Biochemist: The target is a flavin reductase like domain-containing protein from a Deltaproteobacteria bacterium.

Target sequence: MSDGKFKKELGQLPYGVSVVTVGFGSTSNGLAVSWLSQVSFDPPMLMFAIDKLHYSTELVEDMPSFVVNLLGDDQIELASHFAKRSMADEQKLDAYDTKETEAGQIILSDALAYYACDVVATHEAGSHWIVIGQVTEAAVLRDGAPLTTAHGLRYAK

Starting minibinder: SAREELAEFVREVLEDIADKLEEIKELGDEDAYEFFKRYYRAARRILRRLEAGGGDAGVEEVREEVRKLYKAFEYRFRRAKEEAREAAQ

A model of the two together, with the target as the first chain:
């Protein structure tokens, strides 16, 4: 029996929308994420959730770092681009300007802010992996209102 | 072939990372060990992709990936050693 329990009720929770970039060089990729939060002040830590059905356990376990790219409400099409499932040879980052942290991690240049993280832990949580990272570099890049799930975005399952 | 040469380079990268992981293990810093082990696993994943075959198409993109992954590892490892040295004074 398909379990659709509490879909309407849980859909009331508000989230920001970010793109998490992973990997190095031209084979890097990004994924749109809404289940993201700060989880520690000292040291500063963020977490996000990755759907197990769309991303392999090895990809999560082998991830040394990631960058959270906070999106503005003027970036709905960018968010939709990264919400689509990627083909094995698709280079989704080619469509957008990027730059790098000192450690070579990929930043989306037009993000409102970025938070570069070193992965410190991963945990299973039902349908998702939880990835926890310590923030090692961060900046606000521009002013803007954040993109939220209230803007009617499509997400990769 | 270029793919086989890259695979040999990745094996050298894996050996270097493993040596450095052993240094960390001897210092007893379990959090650092688990962190840097993720770099080892990421490089091993690349090696498995190369060993799975598929001619030389895309080899230069994978070479760039490996170089940047290894450079990021070296950057973080150097910083970790500097921080340990400063704390010990």
């Amino acid at each position: 029996m398909s379990d659709g329990k509490f879909k309407k009720e849980l859909g009331q929770l508000p989230y920001g929308v970010s793109v998490v970039t992973v990997g190095f060089g031209s084979t890097s990729n990004g994924l749109a994420v809404s289940w993201l939060s700060q989880v520690s002040f000292d040291p500063p830590m963020l977490m996000f959730a990755i759907d197990k059905l769309h991303y392999s356990t090895e990809l999560v376990e082998d991830m040394p770092s990631f960058v959270v790219n906070l999106l503005g409400d003027d970036q709905i099409e960018l968010a939709s681009h990264f919400a689509k499932r990627s083909m094995a040879d698709e280079q989704k980052l080619d469509a957008y300007d990027t730059k790098e942290t000192e450690a070579g991690q990929i930043i989306l240049s037009d993000a409102l802010a970025y938070y570069a993280c070193d992965v410190v832990a991963t945990h299973e949580a039902g349908s998702h992996w939880i990835v926890i990272g310590q923030v090692t570099e961060a900046a606000v890049l521009r002013d803007g209102a954040p993109l939220t799930t209230a803007h009617g975005l499509r997400y990769a399952k | 072939s270029a793919r086989e040469e890259l695979a040999e380079f990745v094996r050298e990268v894996l050996e270097d990372i493993a040596d450095k992981l052993e240094e960390i293990k001897e210092l007893g810093d379990e959090d650092a060990y688990e962190f840097f082990k993720r770099y080892y696993r990421a490089a091993r994943r690349i090696l498995r992709r190369l060993e799975a075959g598929g001619g030389d198409a895309g080899v230069e993109e994978v070479r760039e990936e490996v170089r940047k992954l290894y450079k990021a590892f070296e950057y973080r490892f150097r910083r970790a050693k500097e921080e340990a040295r400063e704390a010990a004074q």

Structural biologist: All structures and binding changes here are computed predictions, not measurements.

Biochemist: Say what A42→S, E61→Y and E65→Y in the binder do to the interaction. A42 grazes target D62 and P64, E61 grazes target S26 and T27, and E65 hydrogen-bonds to target T27.

Structural biologist: They are predicted to loosen it sharply, leaving no reliable bound arrangement. Crowding by the tyrosines is possible, but no single mutation can be blamed.

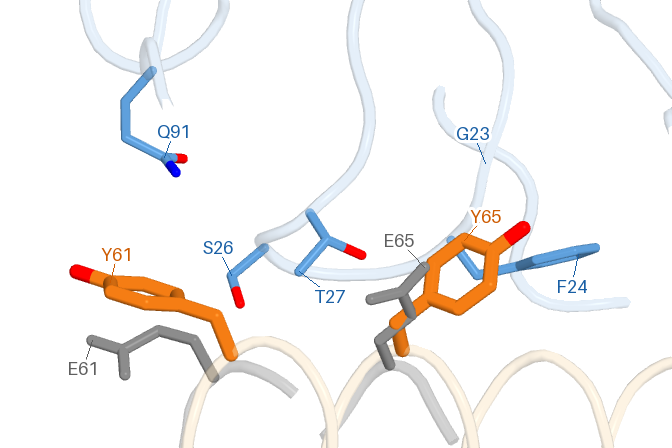
E65→Y and E61→Y near target F24, S26 and T27, with old side chains gray, new ones orange and target residues blue. Only one of the repeated predictions is pictured each time, with dashes for its possible hydrogen bonds; the text counts only contacts that most of the models share.

Biochemist: What happens to binding with E61→A and E65→W, replacing the same two helix 3 glutamates beside target T27?

Structural biologist: It likely goes far down, again without a trustworthy placement. Both variants put a large ring at binder position 65, which suggests limited room there.

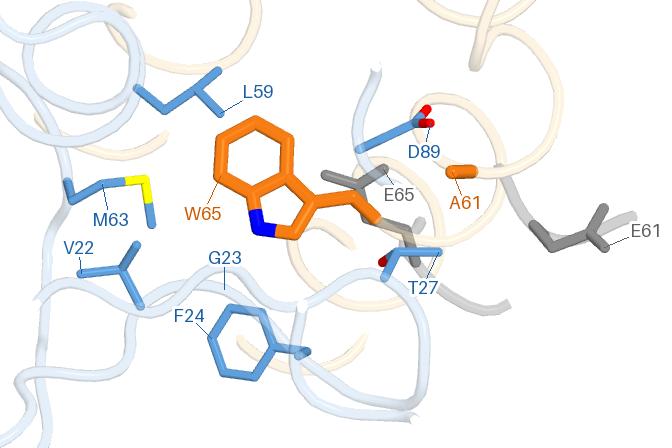
E65→W and E61→A near target F24, T27 and M63.

Biochemist: Do Y39→M and L69→A compromise binding relative to the template, our best design so far? Binder Y39 rests on target P64, and L69 on target F24.

Structural biologist: Yes, severely, in the prediction. Both replacements keep their partners, and contacts even appear elsewhere, including binder D31 against target V120. Smaller side chains may cover the hydrophobic F24 and P64 less well, though their separate effects are unknown.

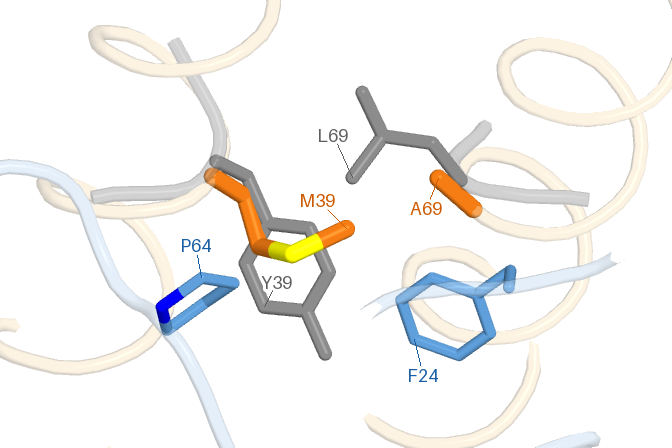
Y39→M and L69→A with target F24 and P64.

Biochemist: Say what E65→R does alone, replacing the hydrogen-bond partner of target T27.

Structural biologist: It loosens the predicted interaction greatly, and no dependable complex emerges. This mutation suffices to do the damage, perhaps because arginine is too long for the site or brings an unsuitable charge.

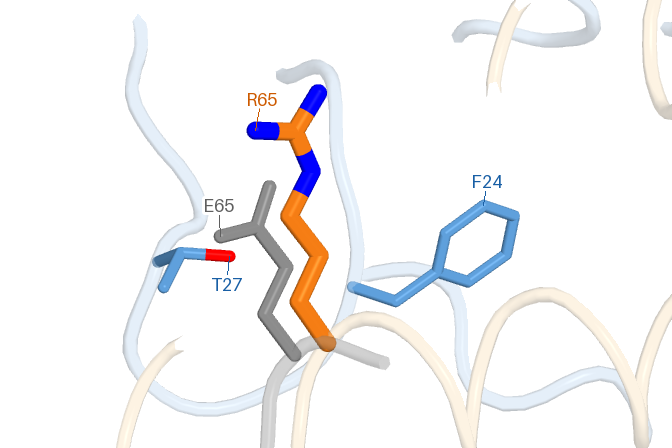
E65→R beside target F24 and T27.

Biochemist: What happens with A42→K and E64→R? Binder A42 sits just by target D62 and P64, while binder E64 touches target G25 and hydrogen-bonds to S26.

Structural biologist: Binding likely drops steeply, with the binder's position uncertain. Lysine may not fit where alanine did, or arginine may disturb the contact with the target loop. We keep the starting design.

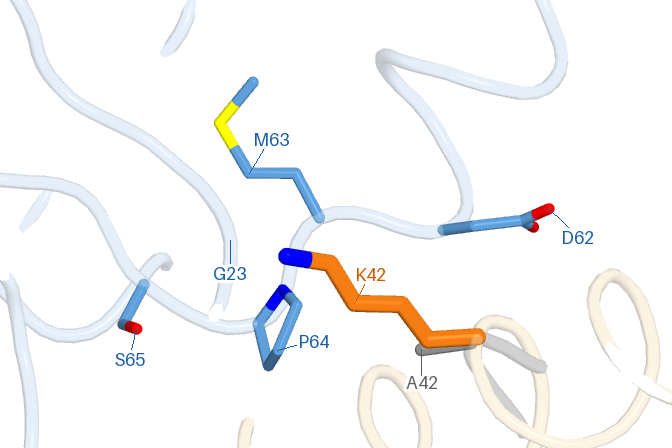
A42→K, laid onto the earlier design's pose, near target D62, M63 and P64.

Biochemist: Do A52→E and K68→N compromise binding? Binder A52 has no lasting target contact. K68 lies against target F24 and G25 and forms a salt bridge with target E100.

Structural biologist: No, they are a predicted improvement, and this variant becomes the template. Binder N68 gives up the salt bridge but still touches target F24, and hydrogen-bonds to its backbone and to S26 and T27. Binder Y39 now reaches F24 and A72 reaches target A103, while E65 trades its hydrogen bond for simple contact with T27. A short amide seems well matched to this loop. Binder E52 stays off the target, so N68 is the likelier cause, though it isn't tested alone.

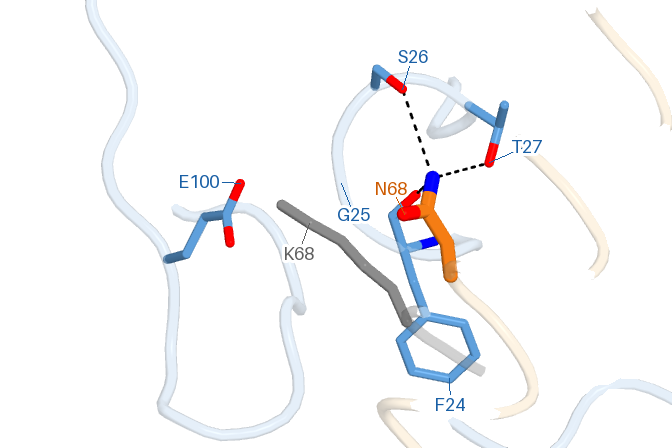
K68→N with target F24, G25, S26, T27 and E100.

Biochemist: Say what E8→A does. That binder glutamate is in helix 1, with no steady partner on the target.

Structural biologist: Nothing notable; the predicted interaction holds. Alanine makes no contact either and suits a helix, so the position seems tolerant. The template is unchanged.

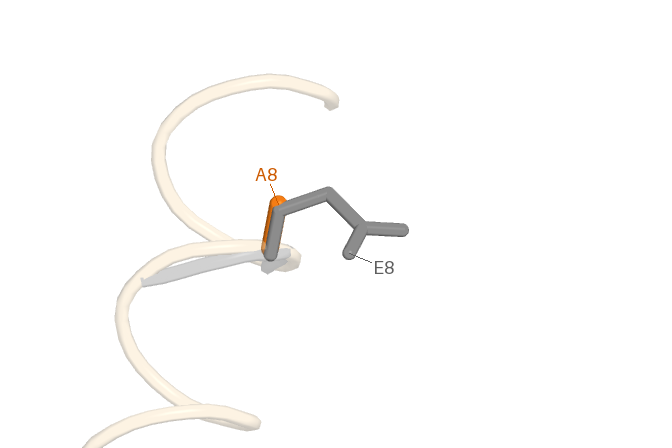
E8→A, with no target residue close enough to draw.

Biochemist: What happens to binding in the R76→L variant? This helix 3 arginine touches target A103 and pairs with target D118.

Structural biologist: It likely falls a long way. Leucine keeps the A103 contact but cannot form the salt bridge, and binder R38 loses touch with target M63. The acidic D118 appears to need a positive partner here.

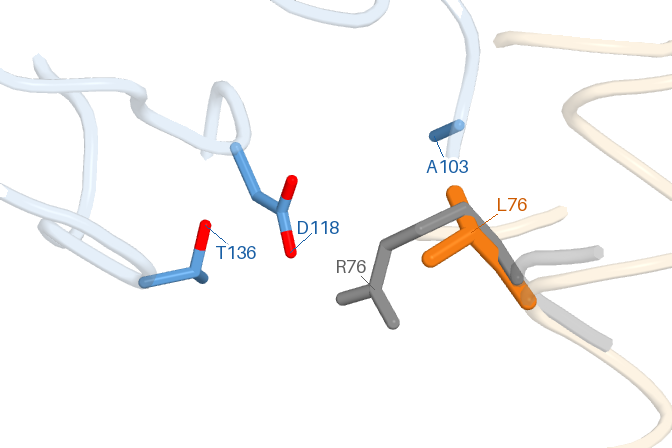
R76→L with target A103, D118 and T136.

Biochemist: Does F35→N compromise binding? The binder's phenylalanine, in helix 2, leans against target D118.

Structural biologist: No, the prediction improves, and we carry it forward. Asparagine still touches D118 and adds hydrogen bonds to the backbone of target P64 and V119. Binder R38 regains a hydrogen bond to the target V60 backbone, lost in the A52→E, K68→N variant, and contacts target D62. Binder D31 meets target V120. An amide can satisfy exposed backbone groups that a phenyl ring only covers, which probably explains the gain.

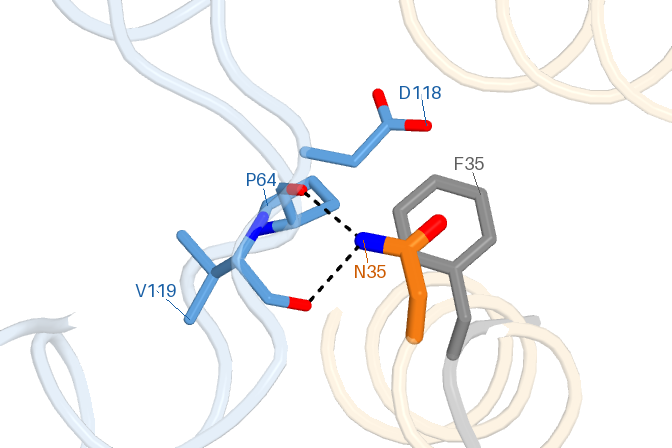
F35→N with target P64, D118 and V119.

Biochemist: Say what E23→R, D31→T and E61→Y do together. Binder E23 is off the interface, D31 touches target V120, and binder E61 only brushes target T27.

Structural biologist: They tighten the modelled interaction, and all three enter the template. Binder Y61 settles against T27, T31 only skims target V120 and Q134, and R23 stays away. The ring's added contact may help, as may removing acidic residues near an acidic target surface, but the credit can't be divided. E61→Y was also in the first variant, so that loss probably arose from its companions or the different template.

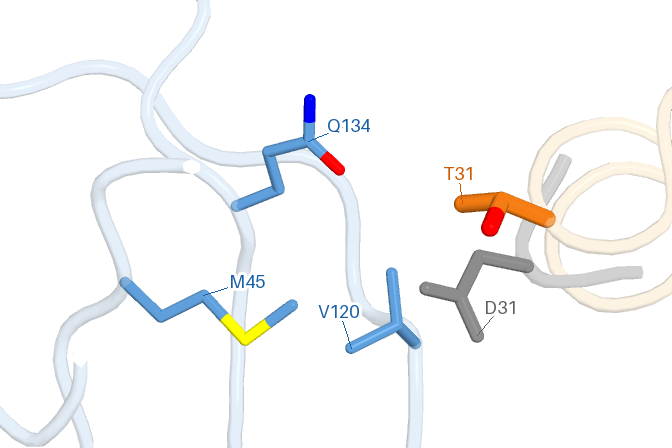
D31→T near target V120 and Q134.

Biochemist: What happens with R38→Q, R45→Q and R76→E? Binder R38 hydrogen-bonds to the backbone of target V60, E61 and M63 and lies along target D62 through P64 and V119. Binder R45 and R76 form salt bridges with target D62 and D118, respectively.

Structural biologist: Binding likely plummets, and no credible docked structure remains. Glutamine lacks arginine's reach and charge, and glutamate at 76 would probably repel D118. Only position 76 has been shown to be sensitive on its own.

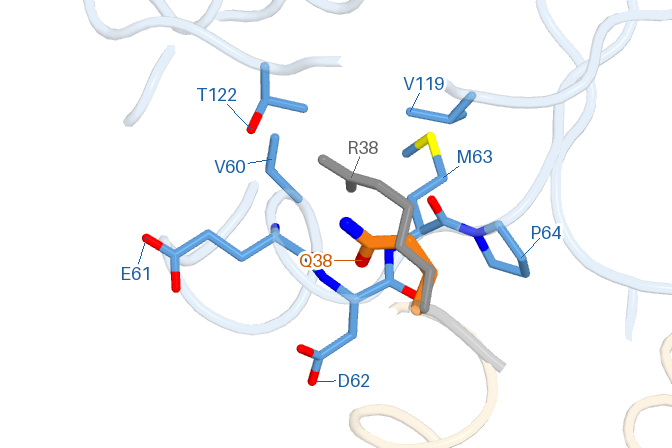
R38→Q, laid onto the earlier design's pose, near target V60, E61, M63, P64 and V119.

Biochemist: Does E65→V compromise binding? In this template, binder E65 simply rests against target T27.

Structural biologist: No, it roughly matches the template in the prediction, and isn't adopted. Valine keeps the T27 contact. Binder N68 loses its hydrogen bond to target S26, while R45 picks up target E58. The acid is evidently dispensable here, so size may explain the earlier tyrosine, tryptophan and arginine results, although their template differed.

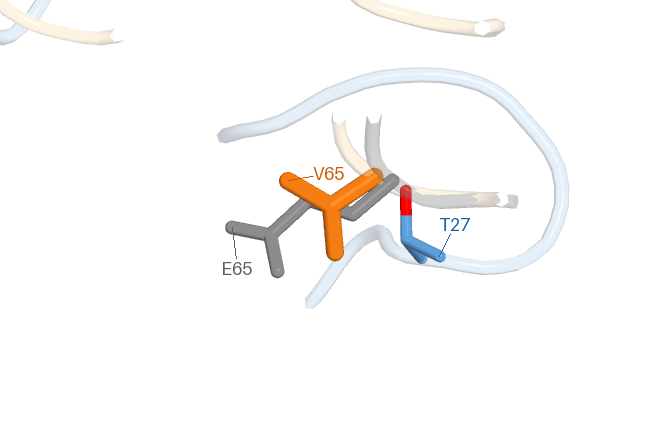
E65→V beside target T27.

Biochemist: Say what E15→A does alongside E65→V. Binder E15 is in helix 1, clear of the target, and E65 is against target T27.

Structural biologist: Little changes; the computed interaction holds, and the template stays. Valine again touches T27, and binder N68 again loses its bond to target S26, which therefore seems expendable. Binder A15 contacts nothing on the target.

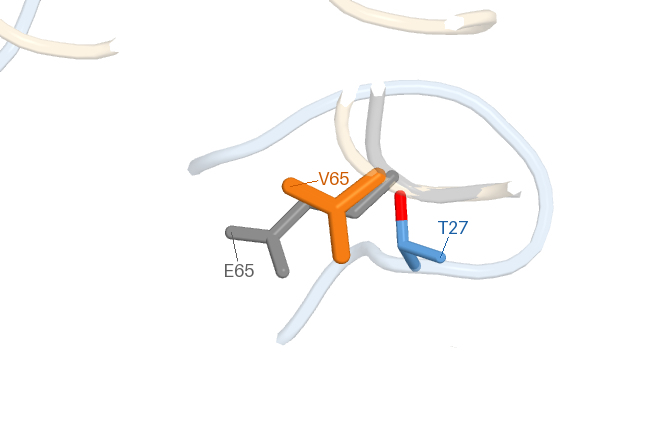
E65→V, in the variant with E15→A, beside target T27.

Biochemist: What happens with E8→A, N35→F and R76→H? Binder E8 has no target partner, N35 bonds to the backbone of target P64 and V119, and R76 pairs with target D118.

Structural biologist: Binding likely declines heavily. Phenylalanine touches D118 but forfeits the backbone bonds, and binder R38 loses its links to target V60 and D62. Histidine, shorter and mostly uncharged, reaches target A103 without a salt bridge. E8→A was neutral alone, so the single mutations point to positions 35 and 76.

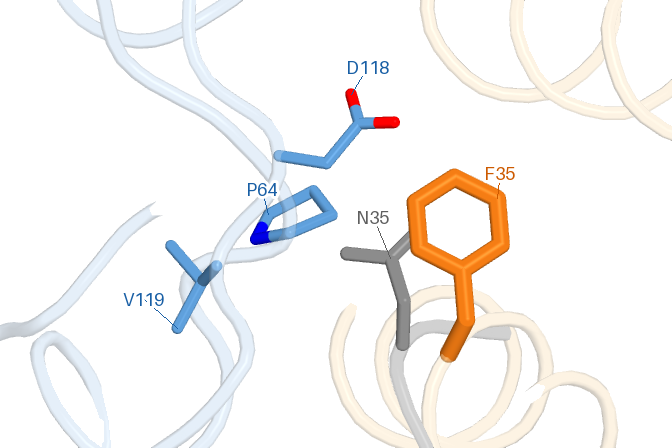
N35→F with target P64, D118 and V119.

Biochemist: Do D19→P and V59→L compromise binding? Neither binder residue, in helix 1 and helix 3 respectively, steadily touches the target.

Structural biologist: No, predicted binding is about equal, so they aren't kept. Both remain off the interface, while binder Y61 gains a hydrogen bond to the target T27 backbone and a contact with target D89, without evident benefit. Proline usually disrupts helices, so this result shouldn't be read as assurance about folding.

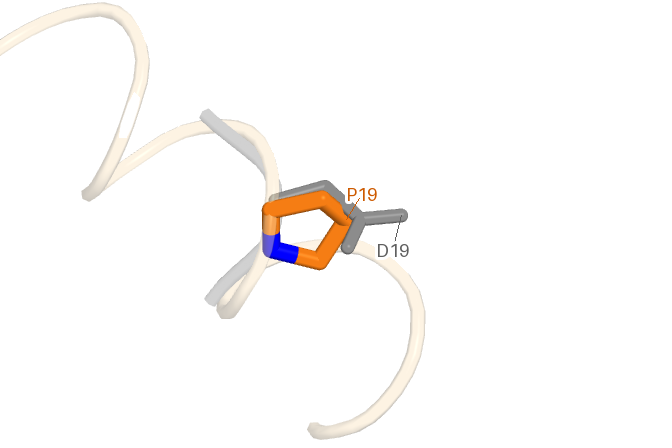
D19→P, with no target residue close enough to draw.

Biochemist: Say what E15→A and E60→L do. Neither of these binder glutamates has a regular target contact.

Structural biologist: Nothing much; the interaction is expected to hold, and the template is retained. Neither replacement engages the target, which probably explains the indifference.

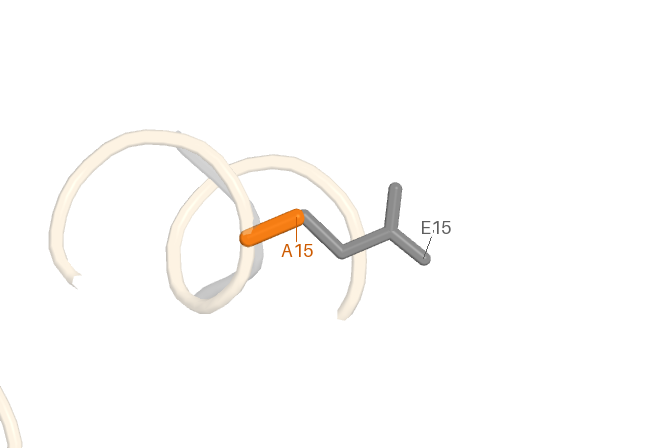
E15→A, with no target residue close enough to draw.

Biochemist: Which design is best overall?

Structural biologist: The one carrying E23→R, D31→T, F35→N, A52→E, E61→Y and K68→N. Its predicted binding is far better than the starting design's, and its interface is modelled with confidence.

Final sequence: SAREELAEFVREVLEDIADKLERIKELGDETAYENFKRYYRAARRILRRLEEGGGDAGVEYVREEVRNLYKAFEYRFRRAKEEAREAAQ

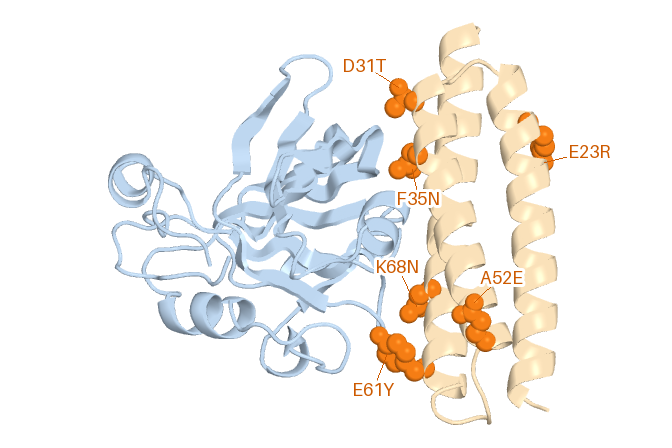
The final complex, with the target pale blue, the binder pale orange and side chains that differ from the start as orange spheres.

Biochemist: What does this target want from a binder?

Structural biologist: The predictions favor short amides where target backbone is exposed: binder N35 for target P64 and V119, and binder N68 for the target loop from F24 to T27. They favor arginine at binder position 76, opposite target D118. Helix 2 supplies further arginines, none tested singly: R38 bonds to the backbone of target V60, E61 and M63, R41 and R45 pair with target D62, and R48 with target E58.

Hydrophobic contact comes from binder Y39, L69 and A72 around target F24, with Y39 also covering target P64, and from binder Y75 against target E102 and A103. Beside target T27, binder position 61 accommodates tyrosine, and position 65 glutamate or valine.

The predictions argue against large side chains at binder position 65, phenylalanine at 35, losing arginine at 76, and shrinking Y39 and L69 together. Changes at binder positions 42 and 64 warrant caution, though they appear only in combinations. Variants confined to positions away from the interface make little predicted difference.